The binder covers a mixed surface on the symmetrical bis(5'-nucleosyl)-tetraphosphatase of Eubacteriales: a hydrophobic patch on the N-terminal helices, bordered by charged side chains, and a neighbouring loop. All structures and binding effects here are predicted, and none comes from an experiment.

Target sequence: MDYIANRDSIVKELARQVKGEKFIHSLGVEETAVQLARRYGENEKKAGLAGLLHDYTKQKDNVLLAKKYRIPYLVEKTLHGHTAAAVLKEKGYITDEDVLSAIRWHTTGRENMTLLEKIIYLADYIEPNRDFDGVEKLRRLSFEDIDKAVLFGLQMSIGHILENKSLIDTDSVGAYNYYRKLLPKEDI

Starting binder, 85 residues: MSRAKKLVKNPELFKEKVEKIKKAIGEEEFNKELKALAELLNEPYDEKSKELYAAYLVVMVESFIPKSKTPKEYKDALYYRLKGR

Co-folded model of the target and the binder:
């Protein structure tokens, strides 16, 4: 799919699948991802496409989709990254595996993420409409040092899960430990 | 609560920010963009919805359009963000 030539059509398709504030969020993630890609020298078209479509299945029955695509899971809340990647690939809307992988892993992160995967993870977390304790620090770090930002985002996400006494997706634990080992403790 | 929803709850600040955009692109064009957004979302276009969509627009503009832009650059950046590339 040629993202630049077809963006209007892609946005209309997204609007059919994702409604209300989630659609606005997707537009914000798209632009934030492009800004991060520009900052770090990533492909802006890949970042924009991944950001725009990252939540494609957010408002669908993701347990049913996981069953259809044989996606194993522990945590339902993080499932839509995997299902969006599967649906977008099956429909032929995205064939680039780098873009699909960034969508797939945006909900949890993973060990040793690609630059594009880090960008989409962060863009989802910091897009302009997000407002939570720590978001301004995360926004600043995201444009200063992407690995520090990813570690800080994972730390906040896991902390919130523990405060809510919820299940932790083991992919997020793996991502956190990877970046925790990579960086000095006093850096964040 | 999202930044747009918090902005709506501060009516004096919200009005100020909306007027800044209207001065840059004109009220008629501003209202066209809100209606286009509502049509894209297949959502009701009423006074409450217009207010929230205006708040989303303000949030997007402030985040992605540098503060030192000339009026022409500001208008062009708004078209780029709202109409596509």
């Amino acid at each position: 799919m040629d993202y630049i030539a077809n963006r209007d059509s892609i946005v209309k398709e997204l609007a059919r699948q994702v409604k209300g504030e989630k659609f606005i969020h997707s537009l914000g993630v798209e632009e934030t991802a492009v800004q991060l890609a520009r900052r770090y020298g990533e492909n802006e078209k890949k970042a924009g496409l991944a950001g725009l479509l990252h939540d494609y299945t957010k408002q669908k029955d993701n347990v049913l989709l996981a069953k259809k695509y044989r996606i194993p899971y522990l945590v339902e809340k993080t499932l839509h990254g995997h299902t969006a990647a599967a649906v977008l690939k099956e429909k032929g809307y995205i064939t680039d595996e780098d873009v699909l992988s960034a969508i797939r892993w945006h909900t949890t992160g993973r060990e040793n993420m690609t630059l594009l995967e880090k960008i989409i993870y962060l863009a989802d977390y910091i897009e302009p409409n997000r407002d939570f304790d720590g978001v301004e620090k995360l926004r600043r770090l995201s444009f200063e040092d992407i690995d520090k930002a990813v570690l800080f985002g994972l730390q906040m996400s896991i902390g919130h899960i523990l405060e809510n006494k919820s299940l932790i997706d083991t992919d997020s634990v793996g991502a956190y430990n990877y970046y925790r080992k990579l960086l000095p403790k006093e850096d964040i | 609560m999202s930044r747009a929803k918090k902005l709506v709850k501060n009516p004096e600040l919200f009005k100020e920010k909306v007027e800044k955009i209207k001065k840059a692109i004109g009220e008629e064009e501003f209202n066209k963009e809100l209606k286009a957004l509502a049509e894209l979302l297949n959502e009701p276009y009423d006074e409450k919805s217009k207010e929230l969509y205006a708040a989303y627009l303000v949030v997007m503009v402030e985040s992605f359009i540098p503060k030192s832009k000339t009026p022409k650059e500001y208008k062009d950046a708004l078209y780029y963000r709202l109409k596509g590339r």

Binder helices 3 and 4 lie across target V11, A15, F23, I24 and L27. Helix 1 meets target E21 and the loop from P128 to D131, while helix 5 reaches target E31. Each variant is made from the template, meaning the best design so far.

## Variant 1: K5Y, L40V

The complex formed with K5Y and L40V is predicted to be looser than with the starting template. Tyrosine loses K5's salt bridge to target E21. In helix 3, L40 spans target V11, K12, A15 and F23, whereas the shorter valine reaches only F23. Either loss could explain the result, and neither replacement is kept.

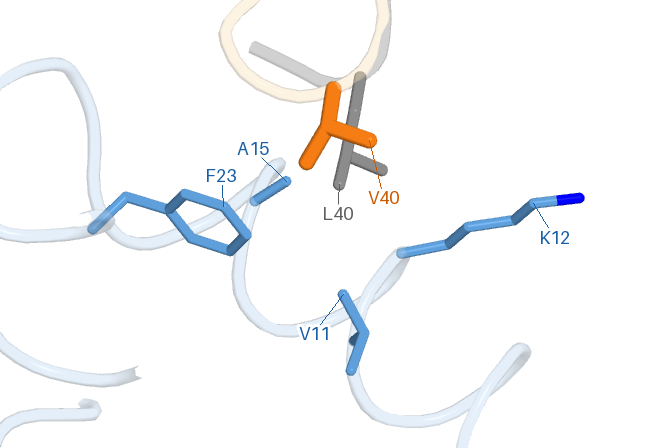
L40V is shown with the old side chain in gray, the new in orange, and target V11, K12, A15 and F23 in blue. The close-ups each come from a single predicted structure, whose polar contacts are dashed; some don't hold up in repeat predictions, and the text doesn't count them.

## Variant 2: K5A, K6S, Y56G, R81A

From what the model says, combining K5A, K6S, Y56G and R81A likely diminishes binding. Salt bridges from the replaced residues to target E21, D131 and E31 disappear, although S6 hydrogen-bonds to D131. Glycine also removes the helix 4 ring that lies against target E21, I24 and N129. Lost charge pairing and lost packing may both contribute.

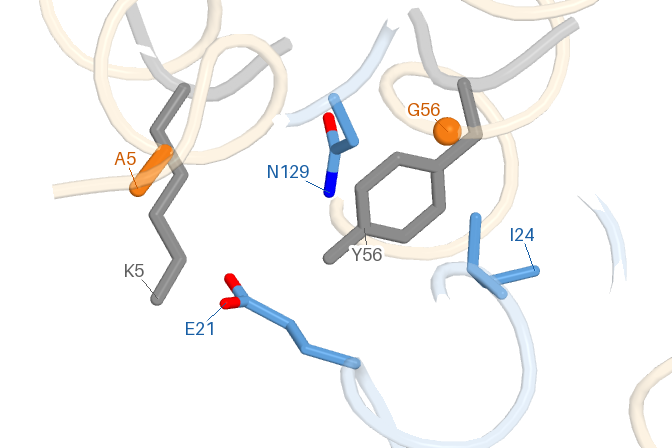
Y56G and K5A are shown near target E21, I24 and N129.

## Variant 3: K5H, E33L, V61A, K83R

According to the prediction, the K5H, E33L, V61A, K83R variant binds better than the template, which it replaces. H5 trades the salt bridge with target E21 for a hydrogen bond, R83 grazes target R7 and D8, and L33 and A61 make no lasting contact. Elsewhere, binder E43 gains a hydrogen bond to the target G20 backbone and V59 reaches target N129, while Y56 loses its hydrogen bond to target E21. These exchanges do not clearly explain the gain.

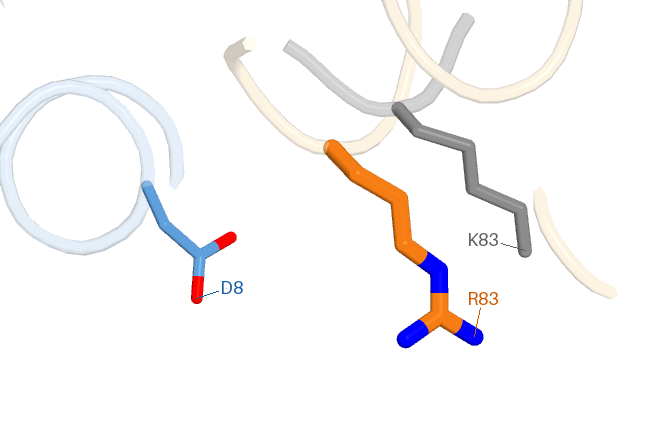
K83R is shown beside target D8.

## Variant 4: R3V, E43Q, V59H, R81N

With R3V, E43Q, V59H and R81N, the variant is predicted to be a far weaker binder than the template. In the template, R3 and V59 rest on the target loop around N129, E43 bonds to the target G20 backbone, and R81 pairs with target E31. The variant cannot be placed reliably, so disruption of these contacts is only a plausible cause.

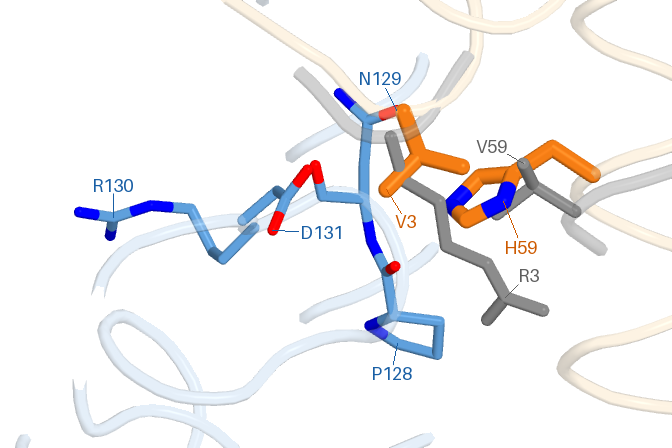
R3V and V59H are shown with target P128, N129, R130 and D131.

## Variant 5: H5K, F64L

With H5K and F64L included, the binder is expected to outbind the template. Lysine restores the salt bridge to target E21. In helix 4, F64 lies against target G28, E31, Q35 and P128, while leucine only brushes E31. Binder M60 gains contact with target I24, and R81 gives up its salt bridge to target E31 while gaining a backbone hydrogen bond to target R7. The restored charge may help, but neither replacement is tested alone. Both carry forward.

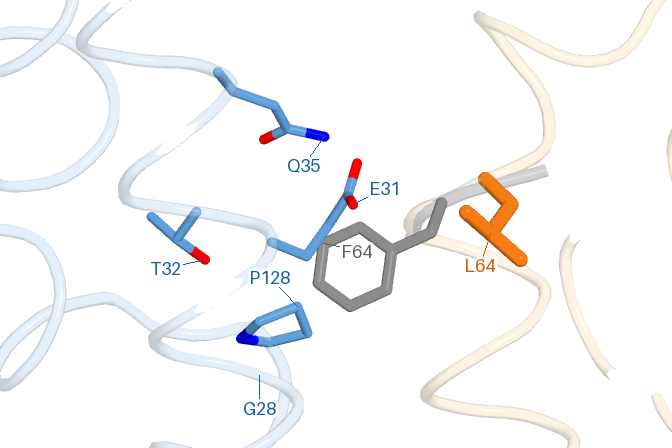
F64L is shown with target G28, E31, T32, Q35 and P128.

## Variant 6: R3L, L40F, Y56I, L64S

Carrying R3L, L40F, Y56I and L64S, the binder is greatly impaired in predicted binding relative to the template. No dependable arrangement of the complex emerges. Phenylalanine may crowd the space L40 fills at target V11, A15 and F23, and isoleucine may cover target E21 and I24 less well than Y56. R3's contact with target N129 is also at stake.

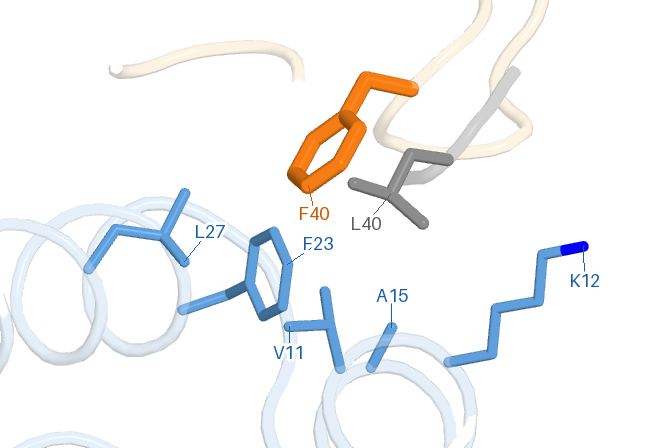
L40F is shown with target V11, K12, A15, F23 and L27.

## Variant 7: S63G, R81K

The complex bearing S63G and R81K is predicted to be much looser than the template's. In the template, S63 touches target P128 and bonds through its backbone to target Q35, while R81 hydrogen-bonds to target R7 and the L27 backbone. Glycine can loosen a helix and lysine has fewer hydrogen-bond donors than arginine, but the variant's placement is too uncertain to support either explanation.

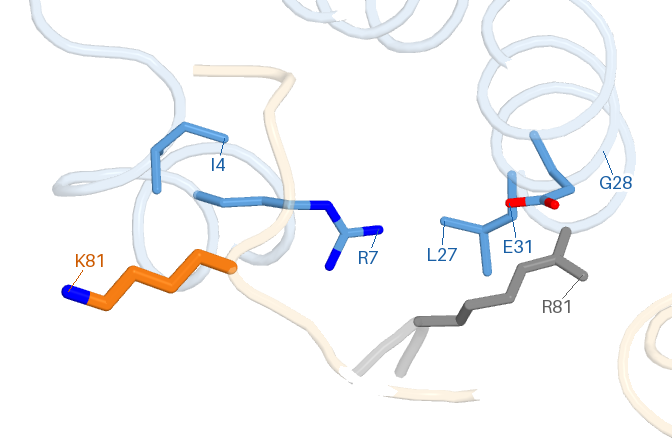
R81K, laid onto the template's pose, is shown with target I4, R7, L27, G28 and E31.

## Variant 8: E51Q, S63G

The model suggests that E51Q with S63G likely diminishes binding. Binder position 51 has no stable target contact with either side chain. G63 only skims target Q35 and P128, losing serine's hydrogen bond and packing. That may contribute, as may binder K6 losing its bond to the target D131 backbone, even though R81 regains its salt bridge to target E31.

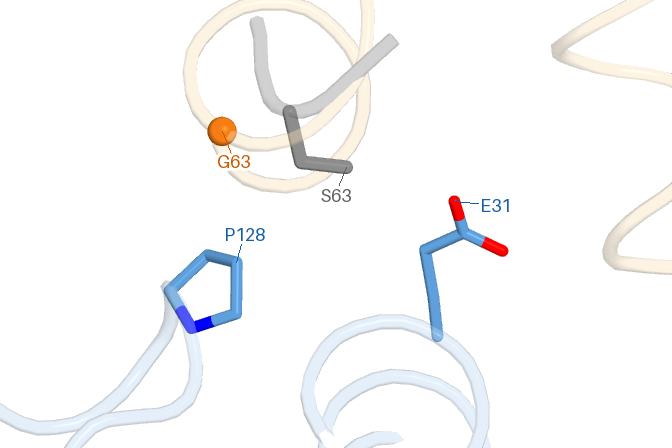
S63G is shown near target E31 and P128.

## Variant 9: S63I, R81L, L82W, R85M

According to the prediction, the S63I, R81L, L82W, R85M variant binds worse than the template. I63 keeps contact with target P128 but loses the bond to Q35. In helix 5, L81 rests against target E31 without arginine's hydrogen bonds, and W82 settles onto target I24 and L27. Binder position 85 stays unengaged. The added hydrophobic contact apparently fails to repay the lost polar bonds.

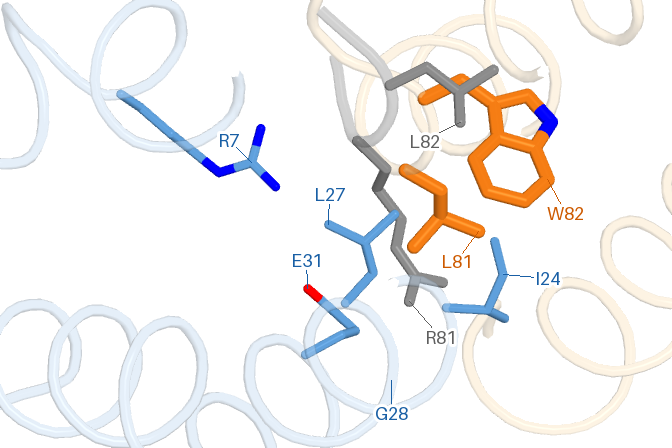
R81L and L82W are shown with target R7, I24, L27, G28 and E31.

## Variant 10: I21L, S63G, S68V, R81K

The variant with I21L, S63G, S68V and R81K is predicted to be a stronger binder and becomes the template. K81 loses arginine's bond to the target L27 backbone but forms salt bridges with target E30 and E31, which plausibly offsets its closeness to the positive target R7. G63 keeps the backbone bond to target Q35.

Binder positions 21 and 68 have no persistent target contact before or after, yet their replacements are all that separates this design from variant 7. One or both therefore matter, perhaps through the binder's own shape.

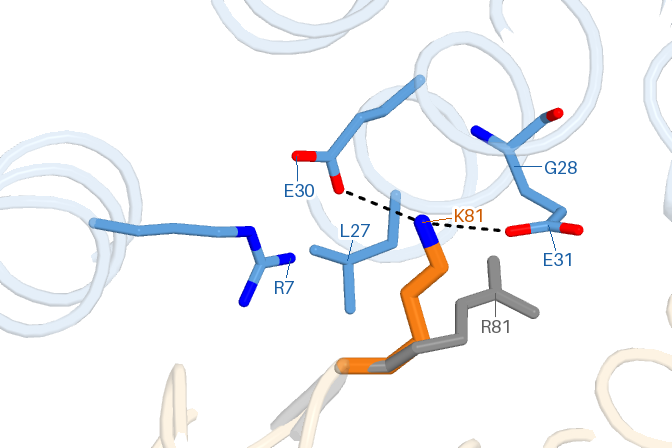
R81K is shown with target R7, L27, G28, E30 and E31.

## Variant 11: L40Q, L82G

With L40Q and L82G included, the binder is expected to underperform the template by a wide margin. Q40 still meets target V11 and F23, but brings a polar amide to a hydrophobic surface. G82 loses leucine's light contact with target V11 and L27 and may destabilize helix 5. The binder shifts, and Y56 and G63 lose their hydrogen bonds to target E21 and Q35, respectively.

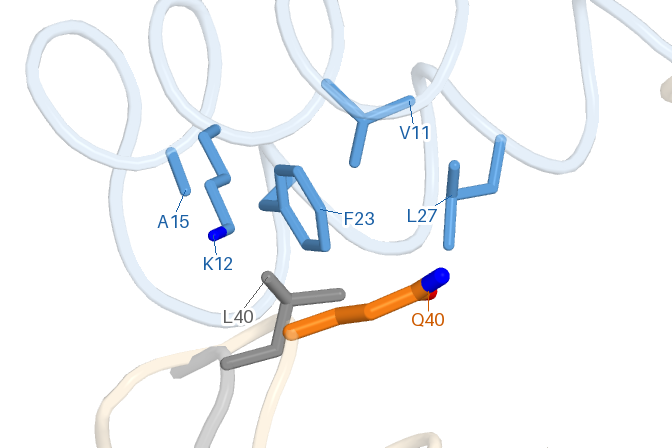
L40Q is shown with target V11, K12, A15, F23 and L27.

## Variant 12: Y53F, I65V, V68P, R83K

Carrying Y53F, I65V, V68P and R83K, the binder is severely impaired in modelled binding compared with the template. Of the original residues, only R83 has even a glancing contact, with target D8, and the variant has no trustworthy placement. The contacts do not explain the drop, though proline might distort the loop after binder helix 4.

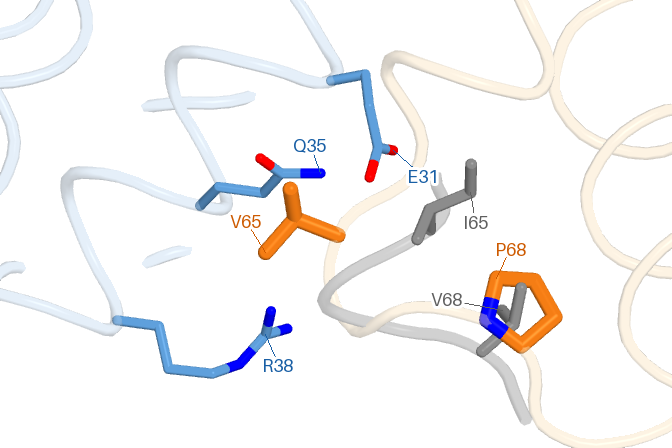
I65V and V68P, laid onto the template's pose, are shown with target E31, Q35 and R38.

## Variant 13: S2N, L40I, Y56L, G63Q

The complex bearing S2N, L40I, Y56L and G63Q is predicted to be far looser than the template's. Binder positions 2 and 56 lose their hydrogen bonds to target E21, although L56 still covers target I24. I40 retains target F23 but loses V11. Q63 adds contact with target E31 and P128 and a hydrogen bond to T32, seemingly too little to compensate.

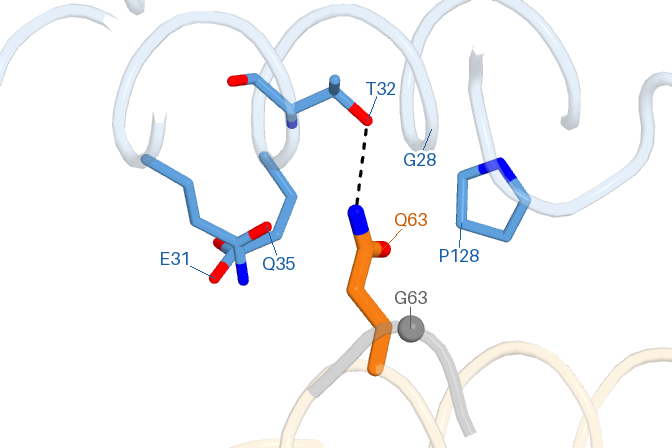
G63Q is shown with target G28, E31, T32, Q35 and P128.

## Variant 14: M1N, S2L, L37V, L41T

From what the model says, M1N, S2L, L37V and L41T together likely diminish binding sharply. In the template, M1 grazes target D131, S2 hydrogen-bonds to target E21, and L37 and L41 cover target G20, F23 and I24. The new contacts cannot be read with confidence, but leucine lacks serine's hydroxyl, and the shorter, beta-branched residues may suit both helix 3 and the hydrophobic patch poorly.

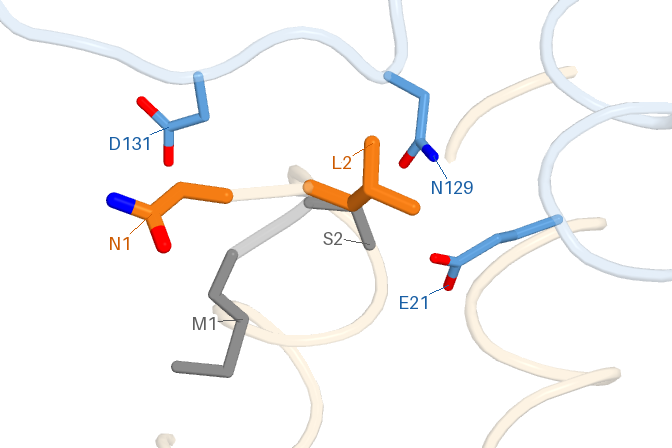
S2L and M1N are shown with target E21, N129 and D131.

## Variant 15: L41S, Y56M

According to the prediction, the L41S, Y56M variant binds far worse than the template. Where L41 sits against target G20 and F23, the small, polar serine hardly reaches them. Methionine preserves Y56's packing against target E21 and I24 but cannot donate its hydrogen bond to E21. Either loss, or both, could be responsible.

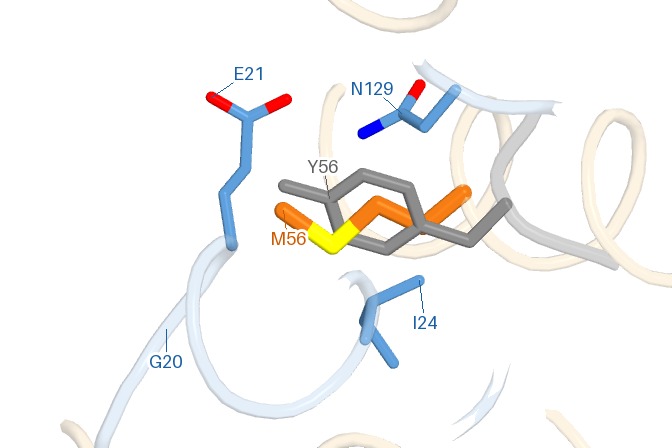
Y56M is shown with target G20, E21, I24 and N129.

## The resulting design

Variant 10 is the best overall, with a confidently modelled interface and far better predicted binding than the start. It carries I21L, E33L, V61A, S63G, F64L, S68V, R81K and K83R, with position 5 back at lysine.

Final sequence: MSRAKKLVKNPELFKEKVEKLKKAIGEEEFNKLLKALAELLNEPYDEKSKELYAAYLVVMAEGLIPKVKTPKEYKDALYYKLRGR

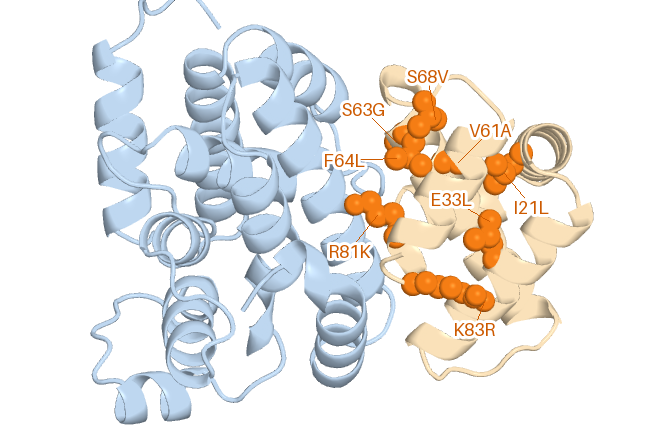
The final complex is shown with the target in pale blue, the binder in pale orange and the side chains that differ from the start as orange spheres.

## What this target wants

The predictions favor leucines at binder positions 37, 40 and 41 over target V11, F23 and I24. Around target E21, they favor a hydroxyl at S2, a positive charge at K5, and Y56, which offers both a ring and a hydrogen-bond donor. Binder R3, A4, K6 and V59 hold the target loop from P128 to D131, Y80 meets target R7, and a positive side chain at 81 suits target E30 and E31.

Avoid replacing binder L40, L41 or Y56, or removing the charge at 81: every such variant fares worse, although each also carries other replacements. Extra bulk at binder positions 63 and 82 brings no net gain in the combinations tried. Keep G63 and K81 together with L21 and V68, since the predictions favor that pair only in their company.